The target is coenzyme PQQ synthesis protein D (PqqD), from Pseudomonadota.

Target sequence: MFSANARINKRQDQLTSEIDGKVILLEADSGKYFAFDDISTDIWNRLDTTPLLADLCNALAKDYDADLKTIQMDVYKLISMLASNNLIEISE

Starting minibinder: SKEFYGSGYAYELTEEELKEYLKEEVKRGAELEGEENGASNEEIQKKEEEYLKELEKMRKEYKKLQ

Computed backbone of the complex, before any changes:
């Protein structure tokens, strides 16, 4: 679990494109591709303006029909996967 | 408000898996949009070519960084 004060920073050395409305990301060090679904694309794009984890989850709760706890669990899972694959860095 | 279906996921894919993924997304989109007035095979093929071209542009840009 990340703290509510966590800041999510996109790594700047990745190539991204949006194909069919979904983010496709090429991780520069490994050469691996990542295909984002609709929700993870929305989350990824929101990080540019809403990098604080608590603020991100609250913003999603305003826009999506789900309770905040469900959103937090799913965002934490996504953020963990992105960090483990060197797509983001997390600072506190 | 939108439905928050699924977990918001990103899939690690090889280049070949990504090409197949994109082709399947075109087919799925055509089926959803054209349930009564379906997209033709020609329209599907054209969209597939468009997406593969975008992927090729991405791959070329990656090579410049190497």
């Amino acid at each position: 679990m990340f703290s509510a004060n966590a800041r999510i920073n996109k790594r700047q050395d990745q190539l991204t494109s949006e194909i069919d409305g979904k983010v496709i990301l090429l991780e520069a060090d490994s050469g691996k591709y990542f295909a984002f679904d609709d929700i993870s694309t929305d989350i990824w794009n929101r990080l540019d303006t809403t990098p604080l984890l608590a603020d991100l989850c609250n913003a999603l709760a305003k826009d999506y029909d789900a309770d905040l706890k469900t959103i937090q669990m799913d965002v934490y899972k996504l953020i963990s996967m992105l960090a483990s694959n060197n797509l983001i860095e997390i600072s506190e | 408000s939108k439905e928050f279906y699924g977990s918001g996921y990103a899939y690690e894919l090889t280049e070949e898996e990504l090409k197949e993924y994109l082709k399947e997304e075109v087919k799925r989109g055509a089926e959803l949009e054209g349930e009564e007035n379906g997209a033709s095979n020609e329209e599907i093929q054209k969209k597939e070519e468009e997406y593969l071209k975008e992927l090729e542009k991405m791959r070329k840009e990656y090579k410049k960084l190497q």

All structures and binding effects here are computed predictions; none has been measured.

## Glu3Lys + Tyr9Glu + Leu18Ile + Tyr51Asn

In the binder, Glu3 grazes target Ile39 and Tyr64, Tyr9's backbone hydrogen-bonds to target Asp37 and Ser40, Leu18 rests on target Ile24 and Tyr33, and Tyr51 meets target Ile19 and Asp20. What do you predict for target engagement after these replacements?

Probably stronger engagement, and this variant becomes the parent sequence. Glu9 keeps the backbone bonds and adds a salt bridge to target Lys77, Ile18 also reaches target Ala35, and Asn51 gives up a hydrogen bond to target Asp20. The charge pairing may help, but no replacement can be credited alone.

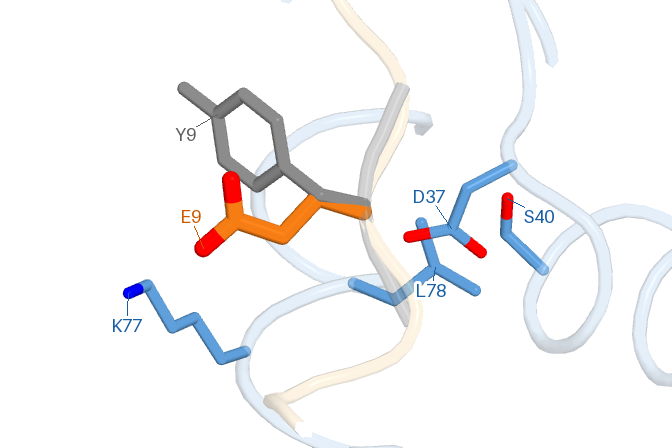
Tyr9Glu, old side chain gray and new orange, with target Asp37, Ser40, Lys77 and Leu78 in blue. Dashes in these pictures mark polar contacts in a single prediction; the description keeps to bonds found in a majority of the models.

## Glu43Ala

Glu43, in the binder's second helix, has no lasting target contact. Does alanine cost us any binding?

No cost; predicted binding holds. Alanine makes no lasting contact either, which probably explains why. The parent sequence stays.

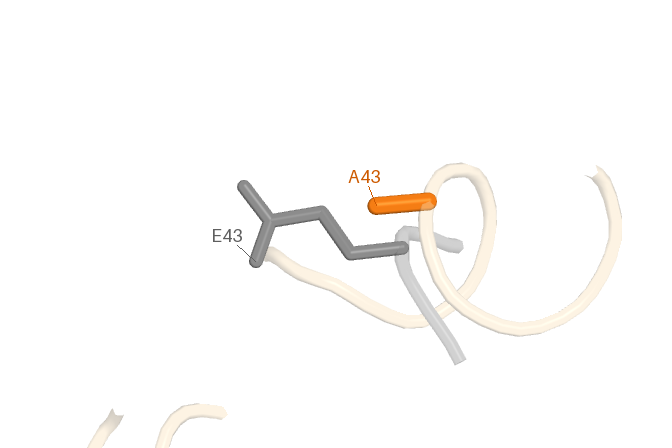
Glu43Ala, with no target residue near enough to draw.

## Lys2His + Tyr5Ser + Tyr21Gln + Met58Ser

Binder Lys2 bonds to the backbone of target Asp63 and Asp65, Tyr5 brushes target Ile39, and Tyr21 leans on target Lys22 and Ala35. Met58 lies across the target's strands, including Leu15 and Ile24. Before we order this variant, does it hurt binding?

Yes, predicted binding suffers badly, and we discard it. No reliable bound arrangement emerges. Lost hydrophobic bulk is a plausible cause, though we cannot single out a position.

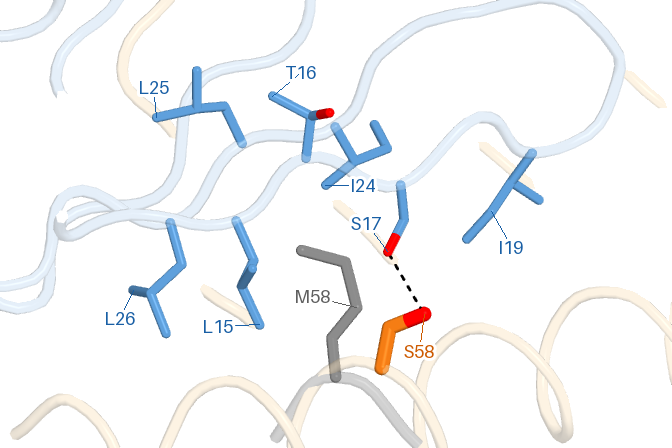
Met58Ser, with target residues including Leu15, Ile24 and Leu25.

## Glu15Ile

Glu15, in the binder's first helix, rests against target Tyr33. Is the isoleucine variant worth synthesizing for tighter binding?

Probably not; predicted binding looks unchanged, so we keep the parent sequence. Isoleucine meets the same ring, suggesting this contact needs no charge.

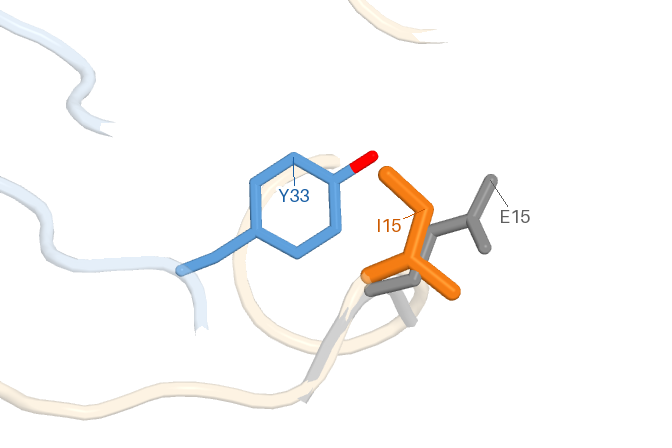
Glu15Ile beside target Tyr33.

## Phe4Tyr

Phe4, in the binder's opening loop, nestles among target Ile39, Tyr64, Ala66, Ile71 and Asp74. What does adding a hydroxyl do to engagement?

No change is predicted, and Phe4 stays. Tyrosine fills the same patch and adds hydrogen bonds to target Asp65 and Asp74, which may only repay the cost of displacing water.

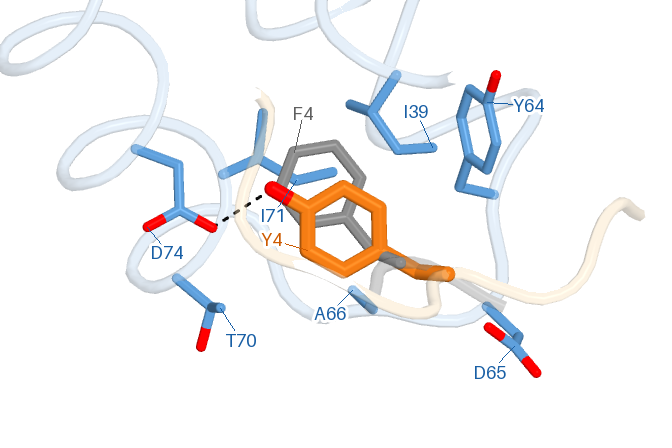
Phe4Tyr, with target residues including Ile39, Tyr64, Asp65 and Asp74.

## Leu13Phe + Glu15His + Lys47Arg

Leu13, on the binder's strand, pairs its backbone with target Tyr33, which binder Glu15 also touches. Lys47 only skims target Asp20. Do these replacements cost us binding?

No, the variant gains predicted binding and becomes the parent sequence. Phe13 keeps the pairing and covers target Ala35, His15 stays on target Tyr33, and Arg47 forms a salt bridge with target Asp20. The broader ring and the charge pair may both contribute.

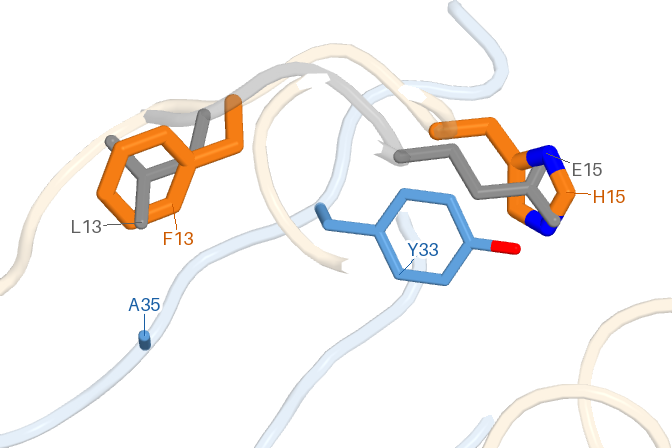
Leu13Phe + Glu15His, with target Tyr33 and Ala35.

## Lys3Tyr + Glu12Pro + Asn51Tyr

Binder Lys3 lightly touches the target around Tyr64, and Asn51 meets target Ile19. Mid-strand, Glu12 lies against target Phe34 and forms a salt bridge with target Lys32. Before this goes on the order sheet, does it hurt binding?

Yes, modelled binding suffers greatly, so the parent sequence stands. The salt bridge disappears, as do backbone bonds from binder Glu9 and Tyr11 to target Asp37 and Ala35. Proline, rigid and lacking an amide hydrogen, probably distorts the strand, although it is not tested alone.

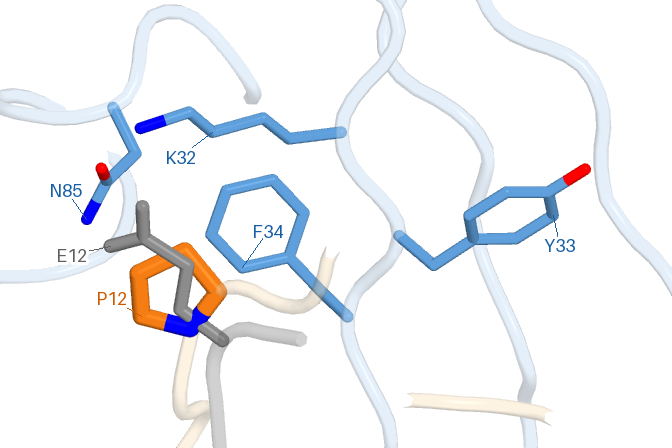
Glu12Pro, with target Lys32, Tyr33, Phe34 and Asn85.

## Leu22Glu + Glu25Trp + Tyr62Phe

On the binder's helices, Leu22 covers target Ile19, Glu25 grazes target Lys22, and Tyr62 sits against target Leu26, Ala28 and Gly31. Is this variant worth making for tighter binding?

No, it is predicted to bind far worse, and we drop it. It cannot be placed on the target with confidence, so contacts offer no explanation. Putting a charge against hydrophobic target Ile19 is one suspect.

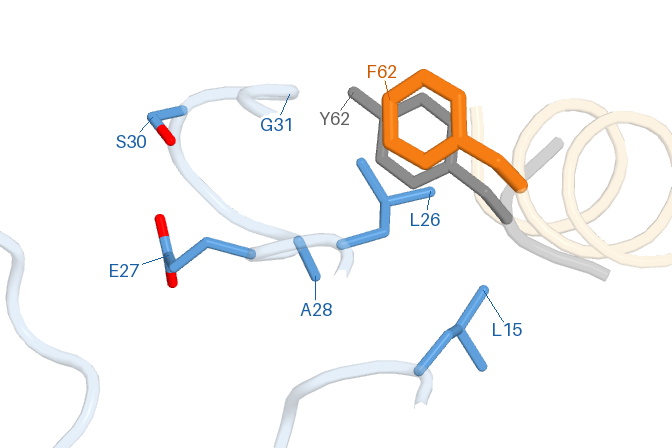
Tyr62Phe, with target residues including Leu26, Ala28 and Gly31.

## Arg59Trp

Arg59, in the binder's second helix, just reaches target Gly31 and Tyr33. What would you predict for engagement with tryptophan here?

Probably no change, and Arg59 remains. The ring settles against target Leu26 and Tyr33, but this extra contact apparently adds little.

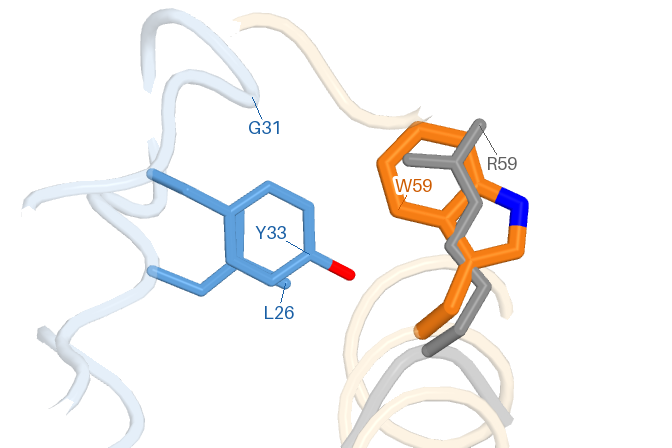
Arg59Trp, with target Leu26, Gly31 and Tyr33.

## Phe4Arg

Binder Phe4 occupies the largely hydrophobic patch around target Ile39, Tyr64 and Ile71. Does arginine cost us anything?

No, it gains predicted binding, and this becomes the parent sequence. Arg4 itself hardly touches the target, but the loop shifts. Binder Lys3 takes over Lys2's backbone bonds to target Asp63 and Asp65, while Lys2 bonds to target Ala61. Binder Tyr5 fills the patch and hydrogen-bonds to target Asp74. Arginine, which prefers water, may favor this new alignment.

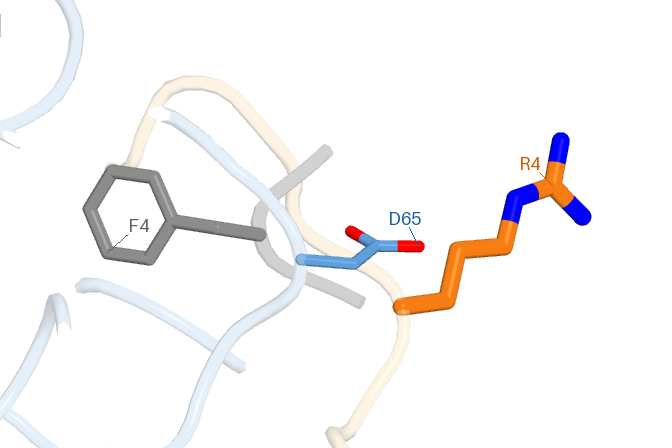
Phe4Arg near target Asp65, with the old binder laid onto the new pose.

## Lys3Gly + Leu22Gly + Leu65Phe

Besides making its backbone bonds, binder Lys3 lies along target Tyr64. Leu22 covers target Ile19, and Leu65 meets target Leu15. If we order this variant, does binding suffer?

Yes, predicted binding drops, so we leave it behind. Gly3 retains the backbone bonds but loses target Tyr64, Gly22 has no lasting contact, and Phe65 only brushes target Leu15. Reduced packing and glycine's flexibility may both matter.

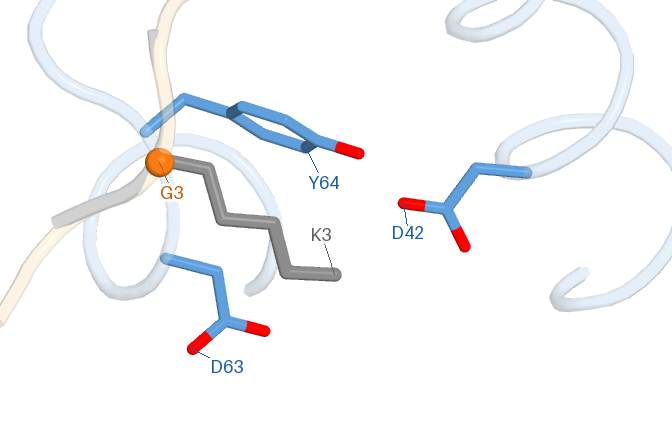
Lys3Gly, with target Asp42, Asp63 and Tyr64.

## Tyr11Phe

Tyr11, on the binder's strand, pairs its backbone with target Ala35. Is a variant without its hydroxyl worth synthesizing?

Probably not; computed binding looks unchanged, and Tyr11 stays. Phenylalanine preserves the pairing, so the hydroxyl seems dispensable.

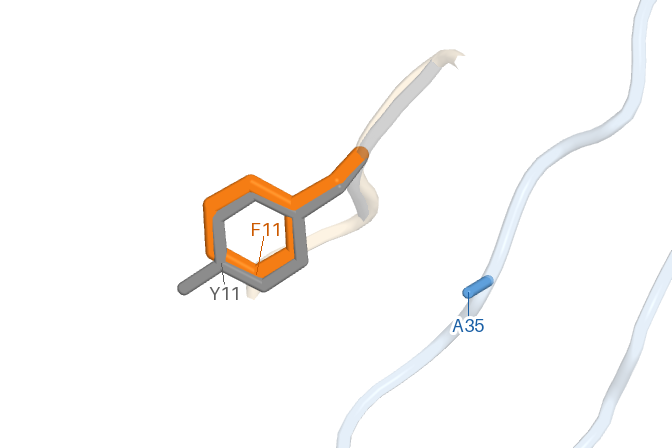
Tyr11Phe beside target Ala35.

## Arg28Pro + Arg47Gly + Asn51Leu + Leu55Phe

Binder Arg28 sits near the similarly charged target Lys22, and Arg47 pairs with target Asp20. Asn51 and Leu55 touch target Ile19, with Leu55 also meeting target Tyr33. What happens to engagement?

Much weaker engagement is predicted, and the parent sequence stands. The salt bridge vanishes, and Phe55 loses target Ile19, though Leu51 keeps it. Proline and glycine may also destabilize the helices, but these effects cannot be separated.

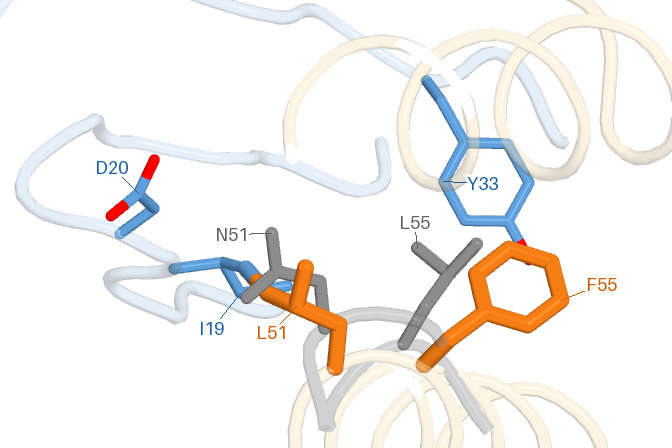
Asn51Leu + Leu55Phe, with target Ile19, Asp20 and Tyr33.

## Gly6Asn + Glu54Ile + Arg59Trp

Binder Gly6 skims target Ile39 and Asp74, Glu54 rests on target Ile19, and Arg59 grazes target Leu26, Gly31 and Tyr33. Is there a cost in binding?

None is expected; binding holds, and we retain the parent sequence. Asn6 remains peripheral, Ile54 keeps target Ile19, and Trp59 again covers target Leu26 and Tyr33. Binder Leu65 loses target Leu15, so gains and losses may cancel.

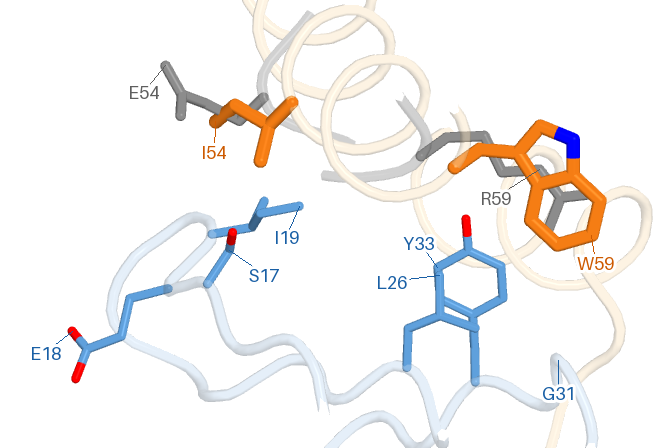
Glu54Ile + Arg59Trp, with target residues including Ile19, Leu26 and Tyr33.

## Lys3Asn + Ser7Leu + His15Leu

Binder Lys3 runs along target Asp63 through Asp65, Ser7 brushes target Asp74, and His15 leans on target Tyr33. Before we place the order, do these replacements hurt binding?

Yes, predicted binding suffers, and we set them aside. Asn3 and Leu15 preserve their contacts, and Leu7 stays marginal. Binder Leu55 loses target Tyr33, but other contacts form, leaving the decline without a clear explanation.

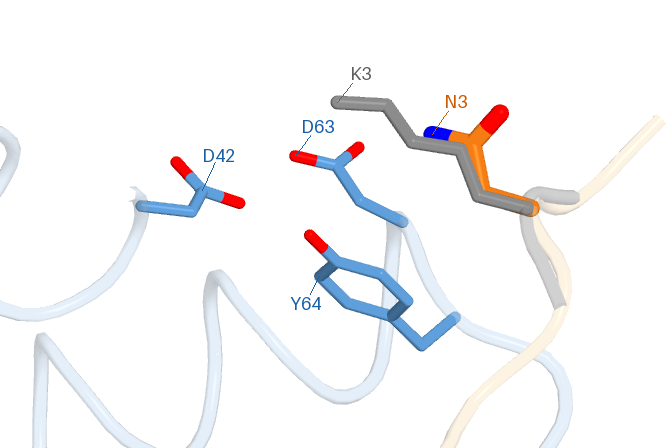
Lys3Asn, with target Asp42, Asp63 and Tyr64.

## Arg59Glu

Binder Arg59 makes only glancing contact with target Leu26, Gly31 and Tyr33. Is reversing its charge worth a synthesis?

Probably not; modelled binding looks unchanged, so Arg59 stays. Glutamate hydrogen-bonds to target Tyr33, yet arginine, tryptophan and glutamate all fare alike, suggesting a tolerant position.

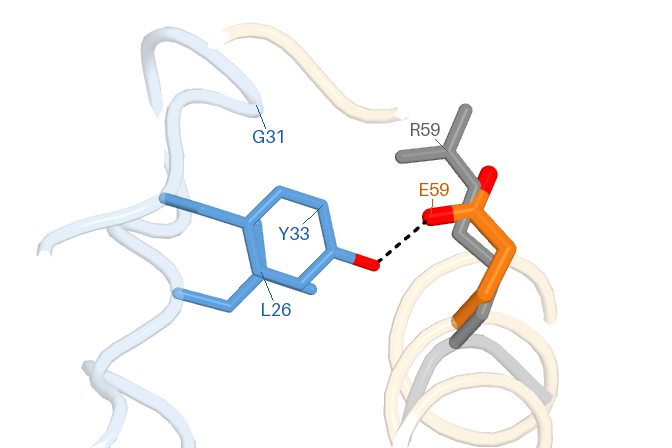
Arg59Glu, with target Leu26, Gly31 and Tyr33.

## What does PqqD want from a binder?

The best design carries Glu3Lys + Phe4Arg + Tyr9Glu + Leu13Phe + Glu15His + Leu18Ile + Lys47Arg + Tyr51Asn. It is predicted to bind far better than the start, with a confidently modelled interface.

Final sequence: SKKRYGSGEAYEFTHEEIKEYLKEEVKRGAELEGEENGASNEEIQKREEENLKELEKMRKEYKKLQ

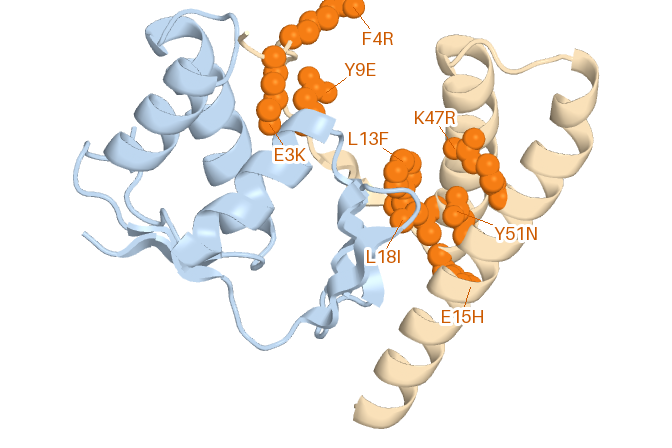
The final complex, with the target pale blue, the binder pale orange and side chains that differ from the start as orange spheres.

The predictions favor intact backbone pairing from binder Glu9, Tyr11 and Phe13 to target Asp37, Ala35 and Tyr33. In the opening loop, they favor Lys2 and Lys3 along target Asp63 through Asp65, arginine at position 4, and aromatic Tyr5 in the patch around target Ile39 and Ile71.

On the helices, the favored design places nonpolar Ile18, Leu22, Leu55 and Met58, plus aromatic Tyr62, over the surface formed by target Leu15, Ile19, Ile24, Leu26 and Tyr33. Acidic Glu12 complements target Lys32, and basic Arg47 complements target Asp20. These roles are inferred from contacts and combined replacements.

Binder positions 11, 15, 43 and 59 tolerate the single replacements tried, and extra contacts alone do not ensure a predicted gain. Judging from the combined variants, the predictions favor keeping proline out of the strand, keeping proline and glycine out of the helices, and avoiding small or charged replacements for Leu22 and Met58 on the binder's hydrophobic face.